Our target is a MafI family immunity protein from Actinomycetes, or possibly one domain of it: MERAYEEIAGVLRGLLVRLDDRLPDMDVTLIDEFIDVNELGLALEQLADVLSEDEQPLTAEERADMLALVDVMQMGDRVSQALRCCPEK

We start from this minibinder of 74 residues: MLEKALKMFEEIIKKISSFLGEPPPGAVVIDLPIDDDDPNSKYVQRFNFITKVEKDENGEYIVIPKIFSSIRRA

Predicted complex (target, then binder):
Amino acid sequence: MERAYEEIAGVLRGLLVRLDDRLPDMDVTLIDEFIDVNELGLALEQLADVLSEDEQPLTAEERADMLALVDVMQMGDRVSQALRCCPEK
Amino acid sequence: MLEKALKMFEEIIKKISSFLGEPPPGAVVIDLPIDDDDPNSKYVQRFNFITKVEKDENGEYIVIPKIFSSIRRA
């Protein structure tokens, strides 16, 4: 259980690095803070919300990685719905 | 809007800490309507309270929030 959490946090931090150029600095800081306090769901939701509001392009791999986290954490539809606003890169 | 969000945050923390006996959450998100008079508003002011939880010298939880605010689509 603790091991799965650390793996999810690692994947999420990797995504944050890969997407850094498409995120305002304040949002990167906020997402990092969410991860630091073990609020991984909020971190992923914040990431998706920011990308979708700015309509940032995502590769199929980036989209799939975020949706895999949704599945692993058993999250609702919010992230997948938000990502529909992001064009294909 | 900040005063209202702070009051709601304090109420959430008190309820969790005193009633449930649990440590406070690491973060709290509060969305407040931008315009109370416009029911068609699609935007909220989002307050993100990041909490660092410590125990004081009496063993009581201390919550020290870091606050982020933004405008988000509802």

Nothing here is measured: every structure and every effect on binding is a computational prediction.

Let's begin with the site, which is mostly helical. The target offers a hydrophobic patch, made of Leu30, Phe34, Val37 and Leu42, with the acidic residues Glu33, Glu39, Asp49 and Glu53 nearby.

The binder meets it with its strands. Binder Ile50 rests against target Leu30, Glu33, Phe34 and Val37, and binder Phe68 against target Thr29, Leu30 and Glu33. The binder's Ala27, Val29 and Asn48 cover more of the patch. Salt bridges join binder Arg46 to target Asp49, binder Lys66 to target Glu33, and binder Arg72 to target Glu53. The binder's Gly26 and Arg73 add backbone hydrogen bonds to target Glu39 and Glu53, respectively.

## Mutant 1

We begin with I16R, and predicted affinity is higher than for the starting design. Position 16 sits in the binder's first helix, where neither isoleucine nor arginine keeps a contact with the target. Elsewhere, binder Ala27 gains a backbone hydrogen bond to target Glu39, so the benefit may come indirectly, through how the binder settles. This mutant becomes the running best.

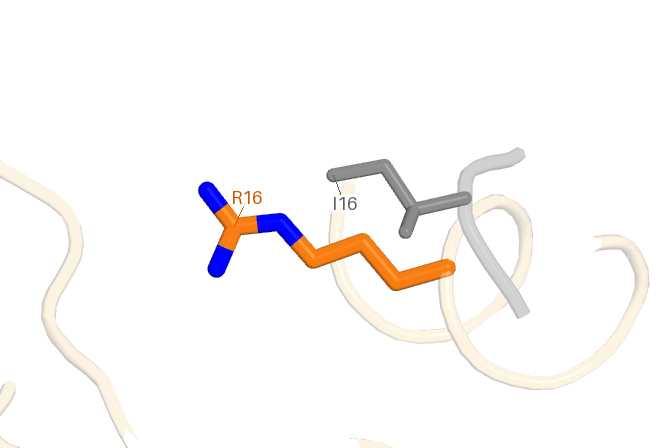
The I16R edit, with the old side chain gray and the new one orange; target residues, blue in close-ups, are too distant to be drawn here. These views use one predicted model apiece and draw its polar contacts as dashes; the description keeps to bonds found in a majority of the models.

## Mutant 2

With R46Y and R73N, predicted affinity is far lower. In the running best, binder Arg46 on the second strand pairs with target Asp49, despite lying near the positive target Arg78. Binder Arg73 on the fifth strand makes its backbone hydrogen bond to target Glu53.

The mutant cannot be placed reliably on the target, so we have no new contacts to read. Removing positive charges near an acidic surface is a plausible cost, but we cannot separate the edits. Both are dropped.

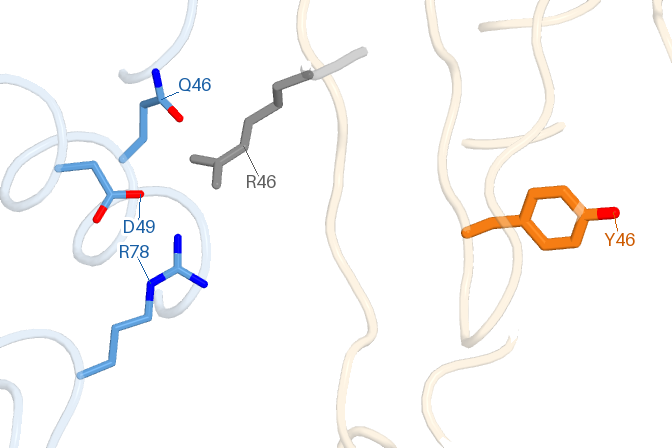
R46Y, laid onto the earlier design's pose, with target Gln46, Asp49 and Arg78.

## Mutant 3

I12T, K42P and T51V together leave predicted affinity about the same. Binder positions 12, in the helix, and 42, in a loop, hold no lasting contact before or after. Position 51, on the second strand, only grazes target Val37 as either threonine or valine. The links from binder Arg46 to target Asp49 and from binder Arg73 to target Glu53 disappear without an evident net cost. The running best stays.

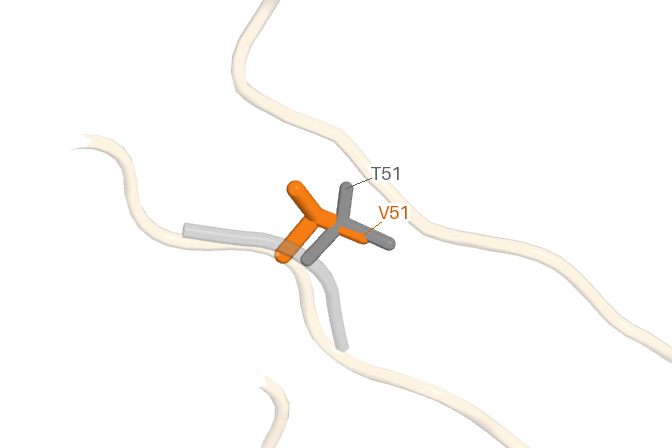
T51V, with no target residue near enough to be drawn.

## Mutant 4

Now T51V comes with I64N, and predicted affinity rises. Binder Val51 still only brushes target Val37, and loop position 64 engages the target in neither form, so direct contacts don't explain the gain. It is tempting to credit I64N, since T51V also appears in the previous, neutral mutant, but its companions there could have masked a benefit. We carry both forward.

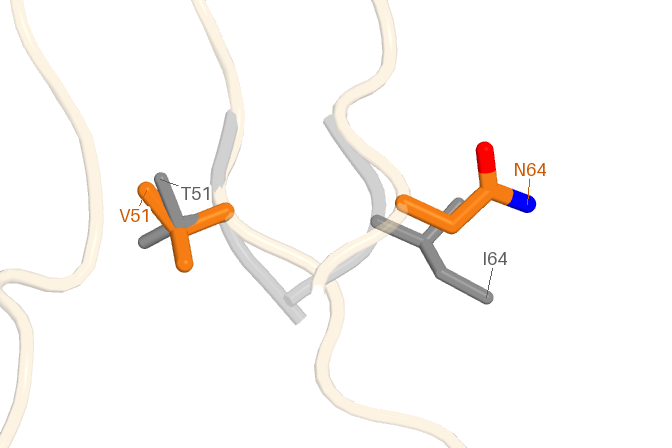
T51V and I64N, with no target residue within drawing distance.

## Mutant 5

The pair A27N and R73H lowers predicted affinity sharply. Beforehand, binder Ala27 on the first strand lies against target Phe34, and binder Arg73 both touches and hydrogen bonds to target Glu53. Afterward, there is no trustworthy model of the complex. A larger, polar asparagine may fit poorly where a methyl group meets an aromatic ring, although the histidine could contribute too. We keep neither.

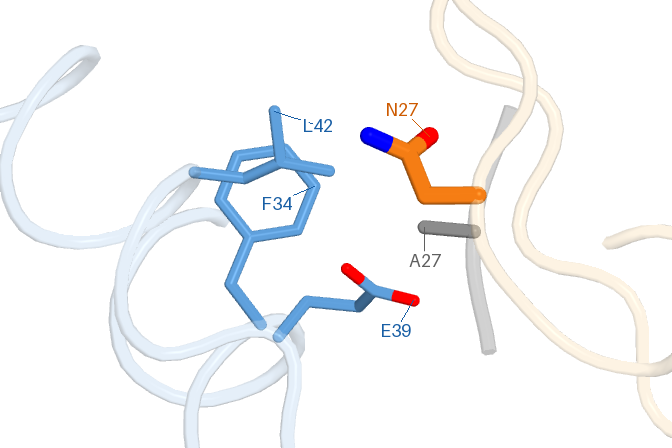
A27N, with target Phe34, Glu39 and Leu42.

## Mutant 6

Next are K66R and S69E, and predicted affinity is essentially unchanged. Both sit on the binder's fifth strand. Arginine preserves lysine's salt bridge to target Glu33, suggesting that either positive side chain serves, while position 69 stays at the very edge of target Met26. Elsewhere, some contacts form and others fade. The edits are not adopted.

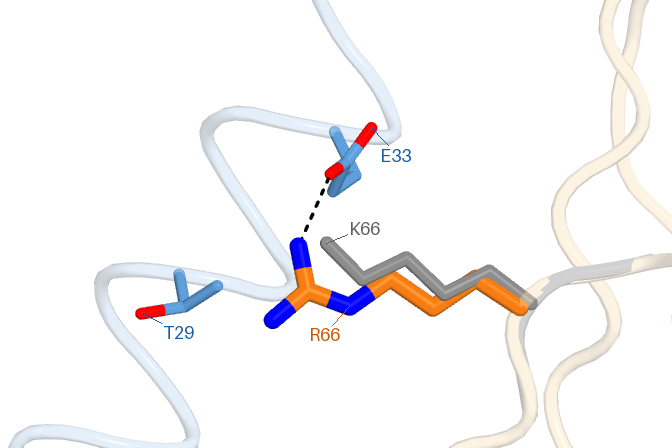
K66R, with target Thr29 and Glu33.

## Mutant 7

K52N with R73Q makes no clear difference to predicted affinity. Binder Lys52, in a loop, has a salt bridge to target Glu33 that asparagine gives up. Binder Gln73 loses arginine's packing against target Glu53 but retains the backbone hydrogen bond. So neither positive charge looks essential here, perhaps because the binder has other partners for those glutamates in Lys66 and Arg72. We stay with the running best.

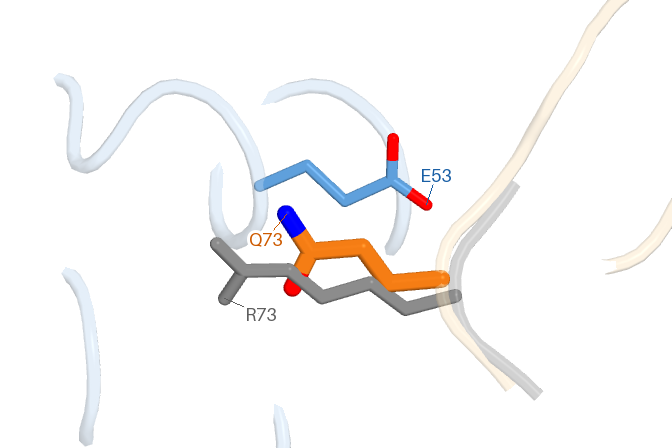
R73Q, with target Glu53.

## Mutant 8

Combine A27P, R46H, K66I and R73V, and predicted affinity falls a long way. The original binder residues contact target Phe34, Asp49, Glu33 and Glu53, respectively, and the mutant finds no dependable binding arrangement. Chemistry offers several suspects: proline removes a backbone hydrogen bond donor and can distort a strand, while histidine and isoleucine are poor substitutes in salt bridges. We cannot single one out, and the whole set is discarded.

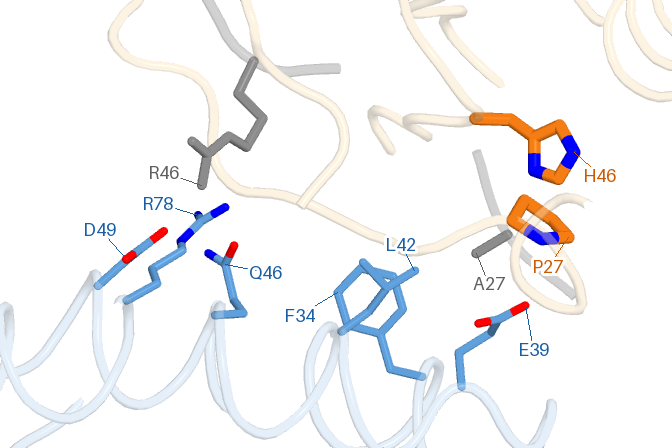
R46H and A27P, laid onto the earlier design's pose, with target Phe34, Glu39, Leu42, Gln46, Asp49 and Arg78.

## Mutant 9

After the single edit D36E, predicted affinity holds about level. This binder loop residue keeps its charge and has no stable target contact at either length. Even so, binder Ala27 and Lys52 gain packing, while binder Gly26 and Arg73 lose their hydrogen bonds to the target. Such contacts can evidently shift in the model with little net effect. The edit is left behind.

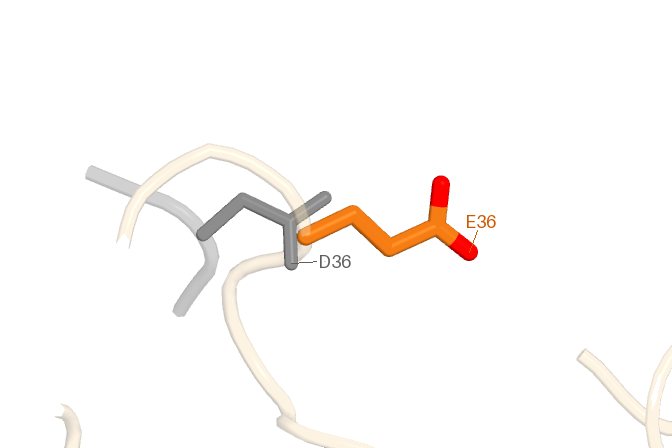
D36E, with no target residue close enough to appear.

## Mutant 10

S18E, P24V and K42P give higher predicted affinity. Binder position 18 is helical, the others are in loops, and none holds on to the target before or after.

Around them, binder Pro25 and Lys52 now lean on target Val37, and binder Ala27 on target Glu39, while Gly26 and Arg73 of the binder lose contacts. Replacing Pro24 might let its neighbor Pro25 settle onto the hydrophobic patch, but no mutant isolates that edit. All three enter the running best.

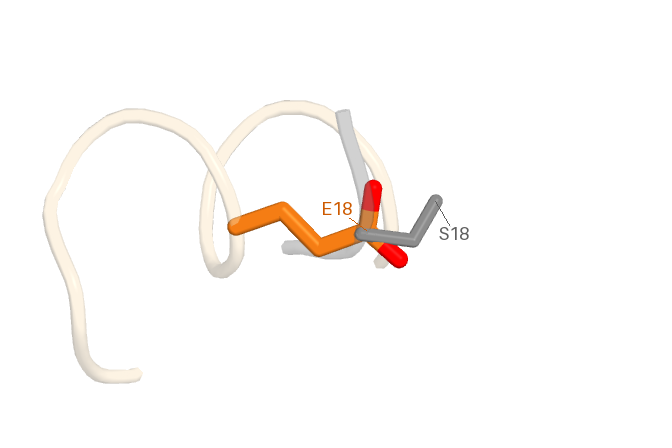
S18E, with no target residue in drawing range.

## Mutant 11

With V29I and K52Y, predicted affinity hardly moves. On the binder's first strand, Ile29 meets target Leu42 just as valine does. Binder Tyr52 trades lysine's salt bridge to target Glu33 for a hydrogen bond, and lies across target Glu33, Asp36 and Val37. Broader packing may simply offset the lost charge pairing. Neither edit is retained.

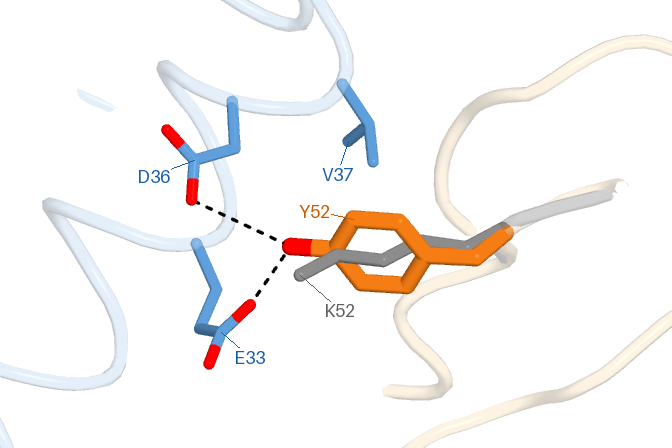
K52Y, with target Glu33, Asp36 and Val37.

## Mutant 12

A27M, on its own, makes predicted affinity much lower. In the running best, binder Ala27 tucks against target Phe34 and Glu39 and forms a backbone hydrogen bond to that glutamate. With methionine, the binder's placement becomes uncertain.

This time we can assign the loss to one position. Methionine is hydrophobic, so size is the likely problem: a long side chain may keep the strand from approaching closely. The earlier mutants carrying asparagine and proline here fit that reading. Alanine stays.

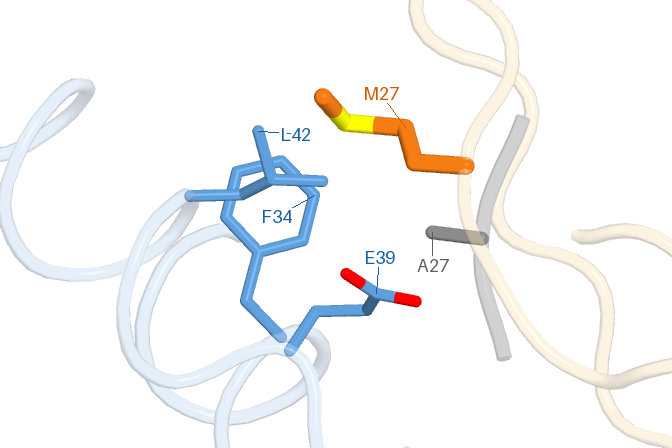
A27M, with target Phe34, Glu39 and Leu42.

## Mutant 13

For I50L, Y61D, F68Y and S69E together, predicted affinity is far lower. Binder Leu50, on the second strand, keeps target Leu30, Glu33 and Phe34 but loses Val37. Binder Tyr68, on the fifth, gains a hydrogen bond to target Glu33 and loses its packing with target Met26. Binder position 61 stays out of contact, and Glu69 comes just within reach of that methionine.

Isoleucine's branching may suit the patch better, and added negative charge may be unwelcome near an acidic target. The causes remain entangled, and none of these edits is kept.

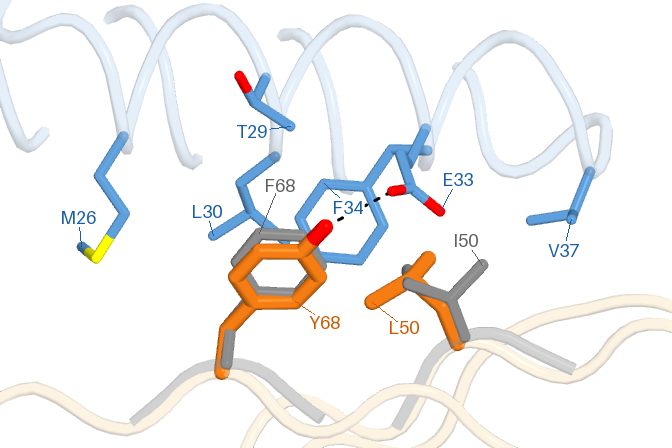
F68Y and I50L, with target Met26, Thr29, Leu30, Glu33, Phe34 and Val37.

## Mutant 14

M8I, S17I, E54K and V63I raise predicted affinity. The first two are in the binder's helix, position 54 is on its third strand, and position 63 is in a loop. No old or new side chain here has a persistent target contact, so the contacts offer no explanation. Changes in the binder's own packing, or a more positive overall charge, are possibilities. We carry all four forward.

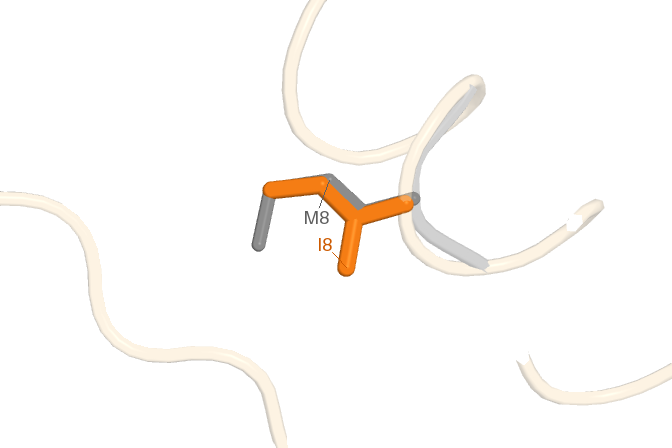
M8I, with no target residue close enough to be shown.

## Mutant 15

When P25R is paired with F68V, predicted affinity is lower. In its loop, binder Arg25 maintains the contact with target Val37 and adds a hydrogen bond to the backbone of target Asp36. But where binder Phe68 spans target Thr29, Leu30 and Glu33, valine reaches only Leu30.

Binder Val29 also gains target Phe34, and binder Arg46 regains its salt bridge to target Asp49. Losing the ring's coverage may outweigh those additions, though losing proline could matter as well. The running best stands.

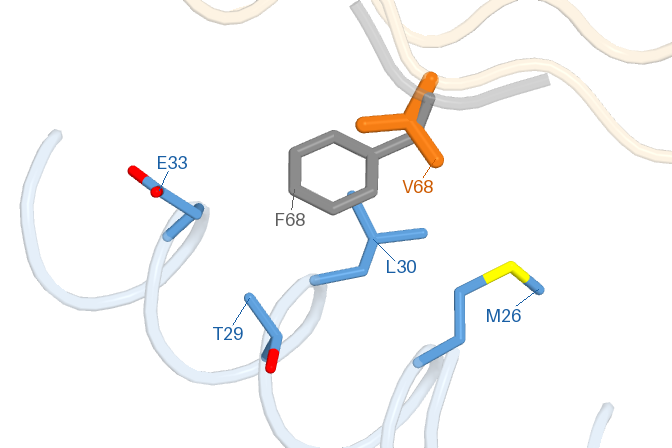
F68V, with target Met26, Thr29, Leu30 and Glu33.

## Mutant 16

R46M, N48V, S69R and R73L bring a large drop in predicted affinity. Binder Met46 removes the positive charge near target Arg78 but only skims target Gln46. Binder Val48, like asparagine, sits against target Leu30 and Phe34. Binder position 69 remains marginal, and 73 has no steady partner either way.

Elsewhere, binder Pro25 loses target Val37 and binder Val29 loses target Leu42. That suggests a shifted fit on the patch, which we cannot trace to one edit. The set is dropped.

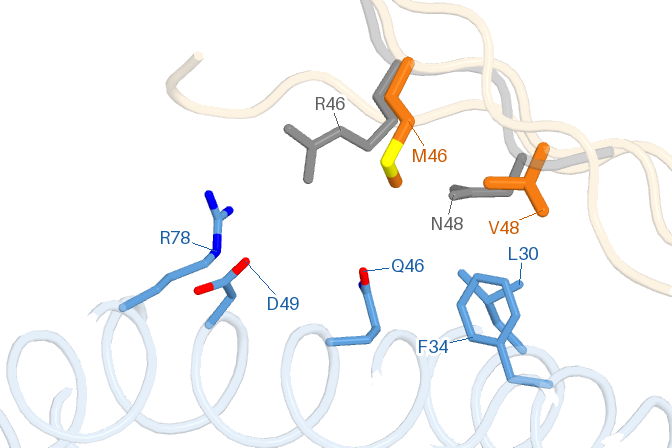
N48V and R46M, with target Leu30, Phe34, Gln46, Asp49 and Arg78.

## The resulting design

The overall best is mutant 14: MLEKALKIFEEIIKKRIEFLGEPVPGAVVIDLPIDDDDPNSPYVQRFNFIVKVKKDENGEYIINPKIFSSIRRA

It carries M8I, I16R, S17I, S18E, P24V, K42P, T51V, E54K, V63I and I64N. Its predicted affinity is far higher than at the start, and its interface is modelled with confidence. Notice that none of these edited residues makes a firm target contact, so their benefit appears to be indirect.

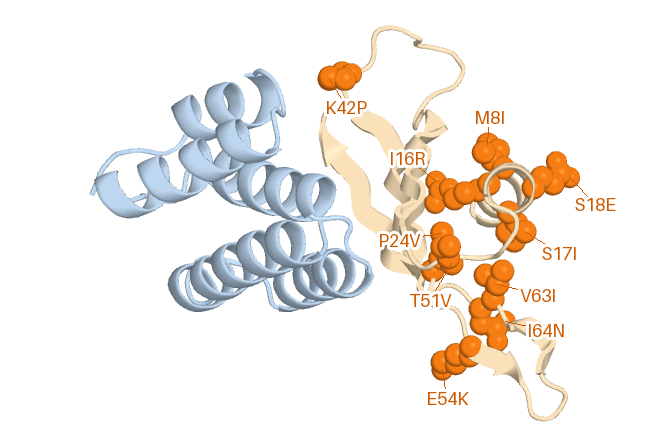
The whole final complex, with the target pale blue, the binder pale orange, and side chains that differ from the start as orange spheres.

So what does this target want? The predictions favor a close fit over its hydrophobic patch. On the binder, that means a small alanine at 27 against target Phe34 and Glu39, a branched isoleucine at 50 reaching from target Leu30 to Val37, and a broad phenylalanine at 68 over target Thr29, Leu30 and Glu33. Binder Pro25, Val29 and Asn48 complete the packing, with isoleucine apparently tolerated at 29.

They also favor positive partners for the acidic residues. Binder Lys52 and Lys66 pair with target Glu33, and binder Arg72 with target Asp27 and Glu53. Arginine appears acceptable at 66, and position 52 is more forgiving still.

The clearest thing to avoid is bulk at binder position 27. The predictions also disfavor mutants that replace binder Arg46, Asn48, Ile50 or Phe68, although that evidence comes from combined edits. They favor preserving this contact face while varying the residues around and behind it.